# Tuning a minibinder against the UPF0179 protein EU534_00615

The target was EU534_00615, a UPF0179 family protein from an unclassified member of Candidatus Heimdallarchaeota, and the sequence used may represent one domain of it. Its binding site combined strand residues and neighbouring loops with a short helical stretch, offering exposed backbone, hydrophobic side chains and several acidic groups.

Target sequence: MVISLVPKAVAKEGYQFTHLGGTETCKSCKFISVCVNSLEIGSTYEIIKVREKEHSCLIDDGLMVVCDLKEMNDLLTVKFQKFLDDVVITRKPIDCIEDLCENYDYCVSEKYALISKVKVLKNKGKIHCPLKYDLVLIEGKKITQ

Starting binder, 65 residues: NMIAYDKKDLLEELDELEEKFPEYSELIEEFKYFLRVVPSGHLSKEDKFEVRVIKRVIRILKALQ

All structures and binding effects came from a model's predictions of the interface, and none was measured. Each design was built from, and compared with, the best one so far, called the template.

## Helix 3 and the binder's loops

The first design combined K48→G and R52→L in binder helix 3 and was predicted to weaken binding greatly. K48 had hydrogen-bonded to target T18, R52 to the backbone of target D99 and C101, and both had formed salt bridges with target D105. Neither glycine nor leucine can supply such side-chain bonds, which may explain why the model could no longer place the binder reliably. The starting binder remained the template.

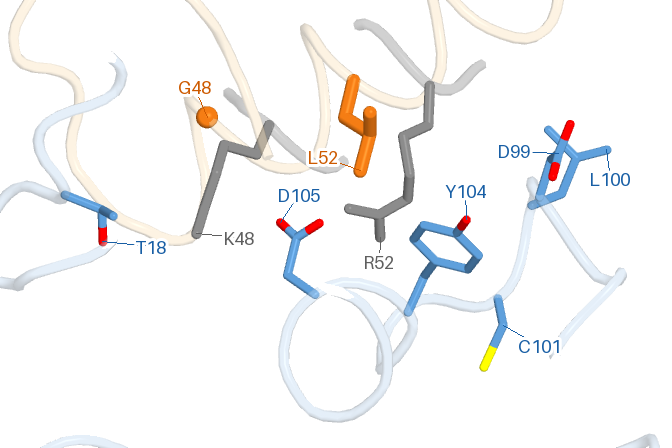
R52→L and K48→G near target T18, D99 and D105, with old side chains in gray, new ones in orange and target residues in blue. The close-ups each come from a single predicted structure, whose polar contacts are dashed; the discussion ignores those that don't recur across predictions.

With I3→L, Y5→W and G41→N, all in binder loops, the modelled interaction got stronger. N41 kept glycine's backbone bond to target L20, added a hydrogen bond from its backbone to target H19 and rested against target G21. W5 met target L20 as the tyrosine had, while L3 only grazed the loop that isoleucine had leaned on. The closer fit at position 41 may have helped, although no mutation was isolated. All three entered the template.

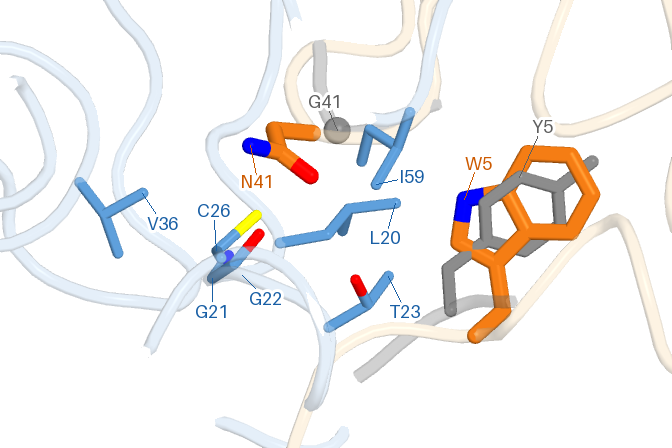
G41→N and Y5→W beside target L20, G21, G22 and T23.

K48→N alone left predicted binding essentially unchanged. Asparagine gave up the contacts with target T18 and replaced the salt bridge to target D105 with a hydrogen bond. A neutral polar group therefore seemed adequate here, and the template kept its lysine.

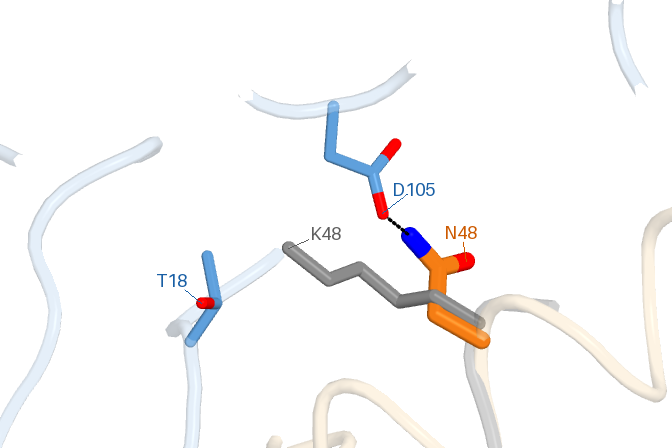
K48→N with target T18 and D105.

A4→N, near the binder's N-terminus, was predicted to boost binding. Alanine had only brushed target L20, and asparagine made no consistent contact in this model, so the contacts did not explain the gain. N4 was carried forward.

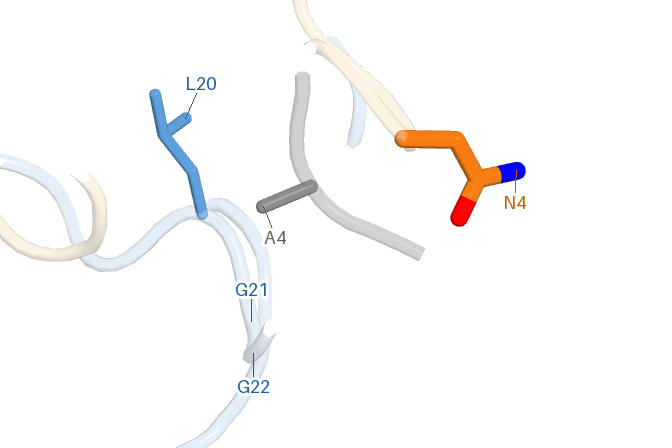
A4→N near target L20, G21 and G22.

## The central loop and its neighbours

The design pairing S40→D with R59→Q underperformed in silico. Binder S40 had hydrogen-bonded to target D60 through both backbone and side chain. Aspartate lost both bonds, plausibly through repulsion between like charges, and the salt bridge from binder K7 to target D60 also disappeared. In helix 3, Q59 lacked arginine's salt bridge to target D99. Either mutation could have been responsible, and neither was kept.

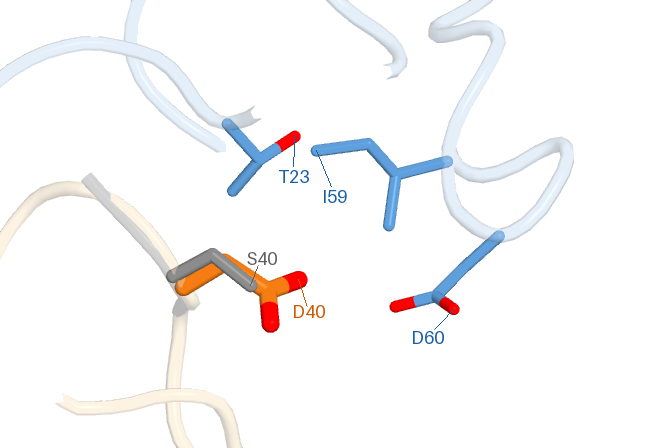
S40→D beside target T23, I59 and D60.

For V38→I, the predicted effect was neutral. Both side chains made only glancing contact with target D60, so the extra methyl group apparently had little to engage. Valine stayed.

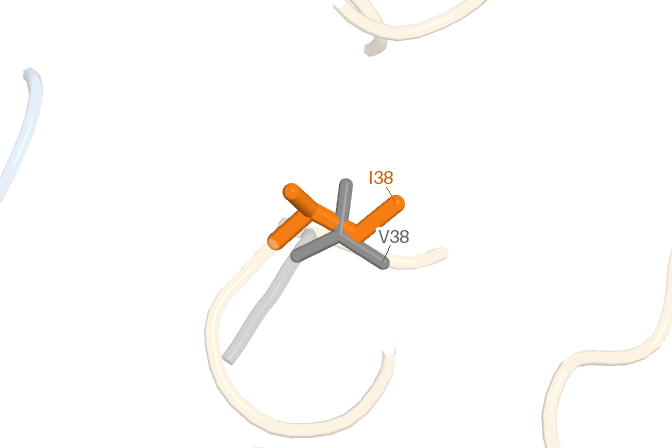
V38→I, with no target residue close enough to be drawn.

N41→T was predicted to diminish binding. Threonine retained the backbone-mediated bonds to target H19 and L20 and the contact with target G21, leaving no missing interaction to blame. One possibility is that asparagine suited the local backbone shape better, since it adopts turn conformations that are difficult for a β-branched residue. The template kept N41.

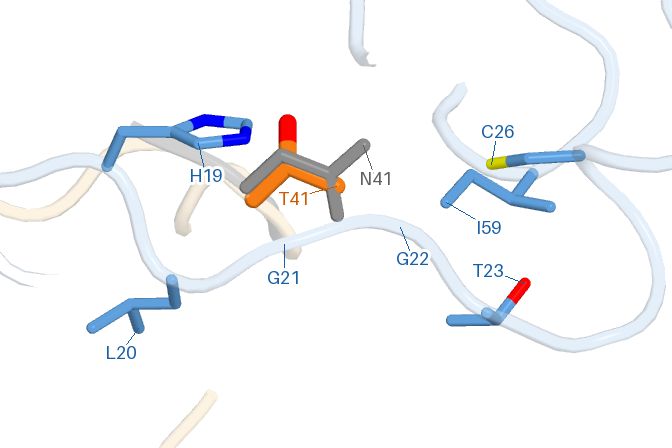
N41→T among target H19, L20, G21 and G22.

The modelled interaction got much weaker with M2→F, H42→E and S44→K, and no reliable binding arrangement emerged. In the template, binder M2 had touched target L20 and S44 had touched target Y15. Binder H42 had lain against target V6, F17 and H19, hydrogen-bonding to H19 and the backbone of target L5. Replacing that well-enclosed ring with a carboxylate was a plausible cause, though the other mutations may have contributed. The design was dropped.

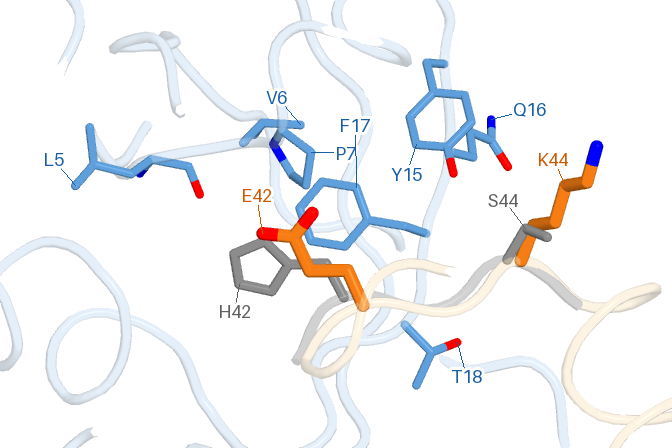
H42→E and S44→K near target L5, V6, Y15 and F17.

A design carrying P39→E, L43→Y and R52→S underperformed by a wide margin in silico, also without a dependable pose. Binder P39 had rested on target P7, L43 on target L20, and R52 had linked target D99, Y104 and D105. The mutations put charge at one hydrophobic contact and bulk at another while removing a salt bridge. Their individual costs could not be separated, and the template stood.

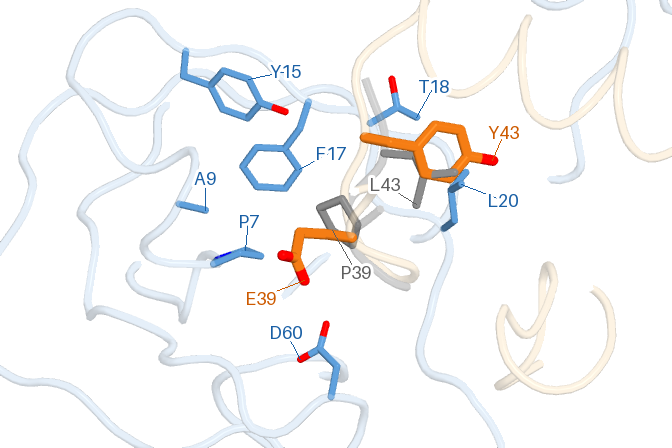
L43→Y and P39→E near target P7, T18, L20 and D60.

Together, N1→Q, S40→F and K48→H had a negative predicted effect. Binder F40 reached target T23, C26 and C57 but lost serine's bonds to target D60, and neighbouring N41 lost its contacts with target H19 and G21. Binder H48 touched target L20 and D105 without lysine's polar bonds, while position 1 stayed peripheral. The added hydrophobic contact apparently did not repay the lost bonds, and none of the mutations was retained.

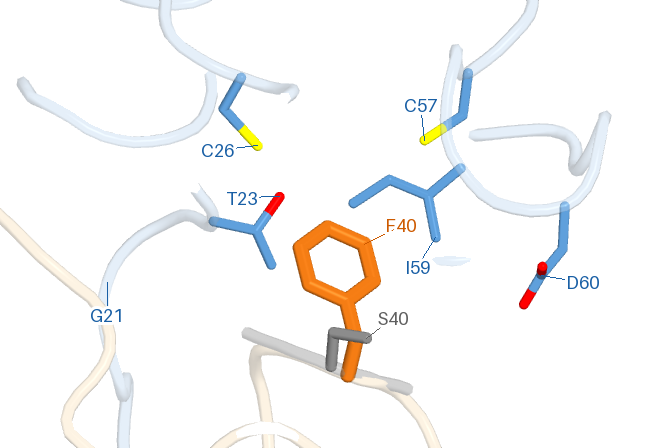
S40→F among target T23, C26, C57, I59 and D60.

## The N-terminal segment and the surface around target L20

M2→R with W5→F was predicted to strengthen binding. Binder R2 kept methionine's contact with target L20, reached target T23 and hydrogen-bonded to the backbone of target G21, although the position's backbone bond to target E110 was lost. F5 sat against target L20 more firmly than tryptophan had. Binder L3 also gained a backbone bond to target L20 and contacts with L20 and target I41, suggesting that the whole segment had settled into a better fit. Both mutations joined the template.

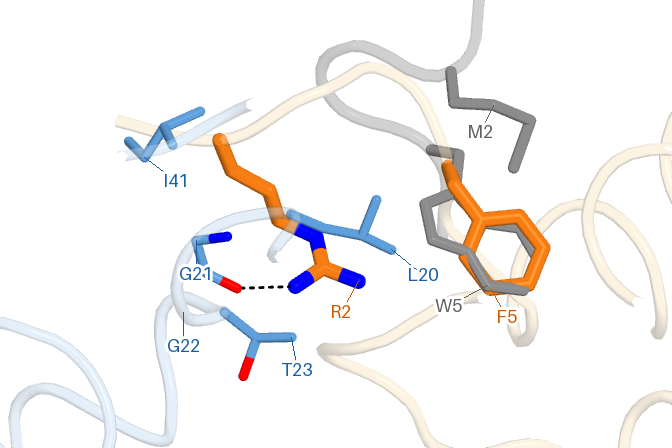
M2→R and W5→F near target L20, G21, T23 and I41, with the old binder laid onto the new pose.

The combination of N4→H, N41→L and L43→M was predicted to diminish binding sharply. Binder L41 reached target G22, C26 and I59, and M43 preserved leucine's contacts. However, H4 touched target T23 in place of the backbone bond that N4 by then made to target E110, and binder R2 lost its hold on target L20, G21 and T23. The N-terminal segment may have been dislodged. The template was unchanged.

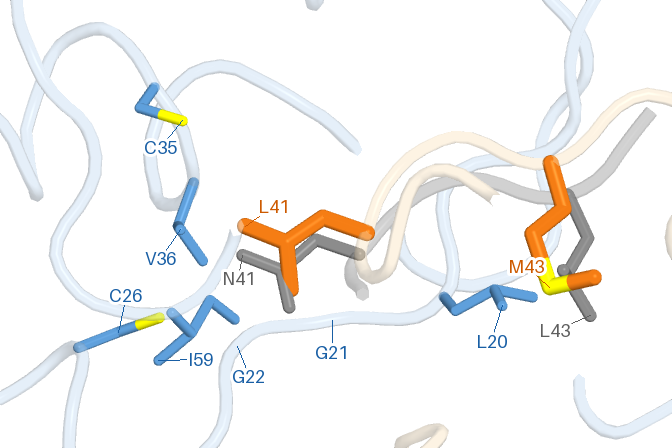
N41→L and L43→M near target L20, G22, C26 and I59.

With R2→I and K45→I, the modelled interaction became far weaker. Binder I2 lost arginine's bond to target G21 and took over the backbone bond to target L20 and the contact with target I41 from binder L3, as though the segment had slipped by one residue. In helix 3, I45 touched target D105 but could not reproduce lysine's hydrogen bond to the backbone of target E102. Both mutations were discarded.

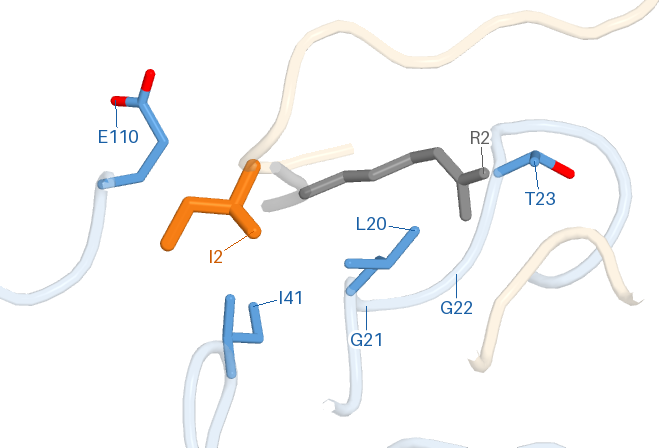
R2→I near target L20, G21, I41 and E110.

## Helices 1 and 3 and the central loop

The design with K8→E in helix 1 and K55→R in helix 3 outperformed the template in silico. Neither position made lasting contact with the target before or after, so direct contacts offered no explanation. An effect on the binder's own fold or charge distribution was conceivable. Both mutations were carried forward.

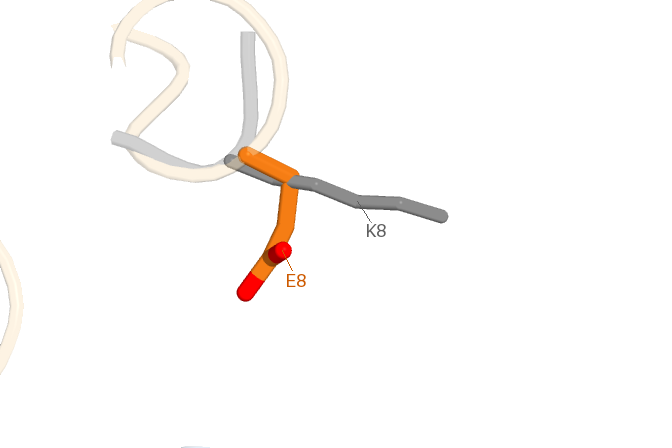
K8→E, with no target residue near enough to be shown.

For P39→V, K45→F and F49→G, the predicted effect was strongly negative, and the binder could not be positioned with confidence. Binder P39 had contacted target P7 and V10, K45 had bonded to target E102, and F49 had covered target L100. Glycine removed that aromatic cover and tends to destabilize helices, but the other two mutations could also have mattered. None was kept.

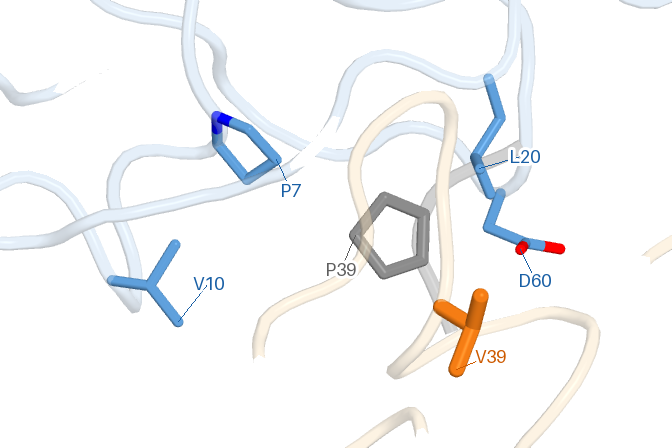
P39→V near target P7, V10 and D60.

N41→Q was predicted to weaken binding. Glutamine kept the backbone bond to target L20, bonded through its backbone to target H19, which N41 no longer did in this template, and contacted target G22 instead of G21. The contacts showed no clear loss. As with threonine, asparagine's size or backbone preference may simply have suited the loop better, and N41 stayed.

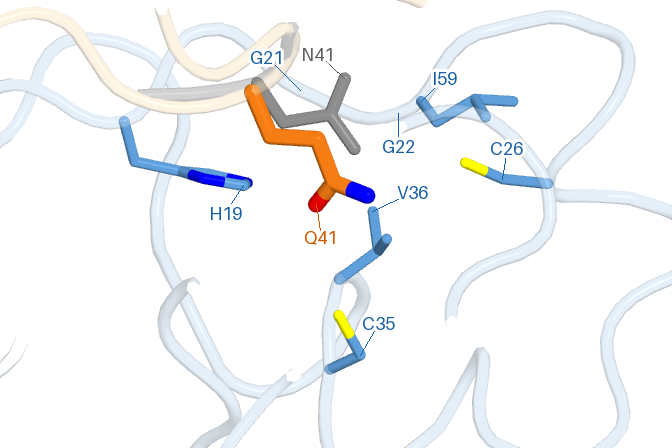
N41→Q among target H19, G21, G22 and I59.

Introducing R2→Q, S40→Q and L43→Q together was predicted to reduce binding severely. Binder Q2 kept only the contact with target L20, and binder L3 and N4 lost their backbone bonds to the target. Q40 retained its backbone bond to target D60 but not serine's side-chain bond. Q43 preserved leucine's contacts, though it set a polar amide against hydrophobic target L20. Several losses probably added up, and the design was set aside.

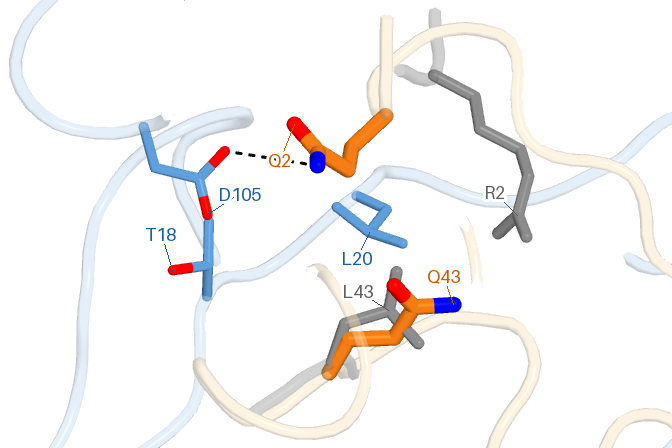
R2→Q and L43→Q near target T18, L20 and D105, with the old binder laid onto the new pose.

The modelled interaction got weaker with P39→F, L43→I and K45→W. Binder F39 kept the contact with target P7 and exchanged target V10 for D60 and M64, while I43 matched leucine's contacts. W45 lay against target D105 and Y106 but lost the bond to target E102. The larger rings found new surface, yet may not have compensated for proline's rigidity or lysine's hydrogen bond. The template was retained.

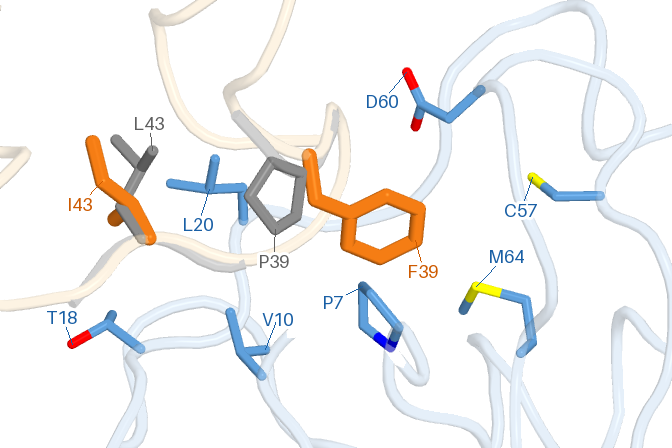
P39→F and L43→I near target P7, V10, L20 and M64.

## The whole interface

The best design overall was the template completed by K8→E and K55→R, which also carried M2→R, I3→L, A4→N, Y5→F and G41→N. It was predicted to bind far more strongly than the starting binder, with a confidently modelled interface.

Final binder: NRLNFDKEDLLEELDELEEKFPEYSELIEEFKYFLRVVPSNHLSKEDKFEVRVIRRVIRILKALQ

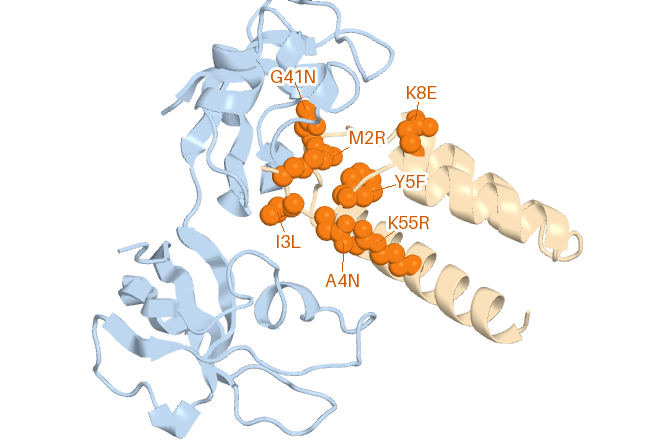
The final complex, with the target in pale blue, the binder in pale orange and side chains that differ from the start as orange spheres.

The predictions favored a binder that pairs with the target's exposed backbone at T18 and L20, here through binder L3, N41 and L43, and surrounds the target L20 side chain with hydrophobic groups such as L3, F5 and L43. Beside these, the preferred N-terminal segment had a long hydrogen-bond donor, R2, reaching target G21. In the central loop they favored compact P39 against target P7 and V10, a small hydroxyl at position 40 for target D60, and the H42 ring against target F17 and H19. Asparagine at position 41 outperformed both threonine and glutamine in single mutations.

On helix 3, the favored pattern was hydrophobic F49 and V53 over target L100, with R52, R56 and R59 facing target D99 and D105 and K45 bonding to the backbone of target E102. Position 48 tolerated a neutral polar residue, and position 38 a slightly larger hydrophobic one. The predictions argued against acidic residues at binder positions 39, 40 and 42, removal of R52, and trading hydrogen bonds for hydrophobic bulk, although these warnings all came from designs with several mutations at once.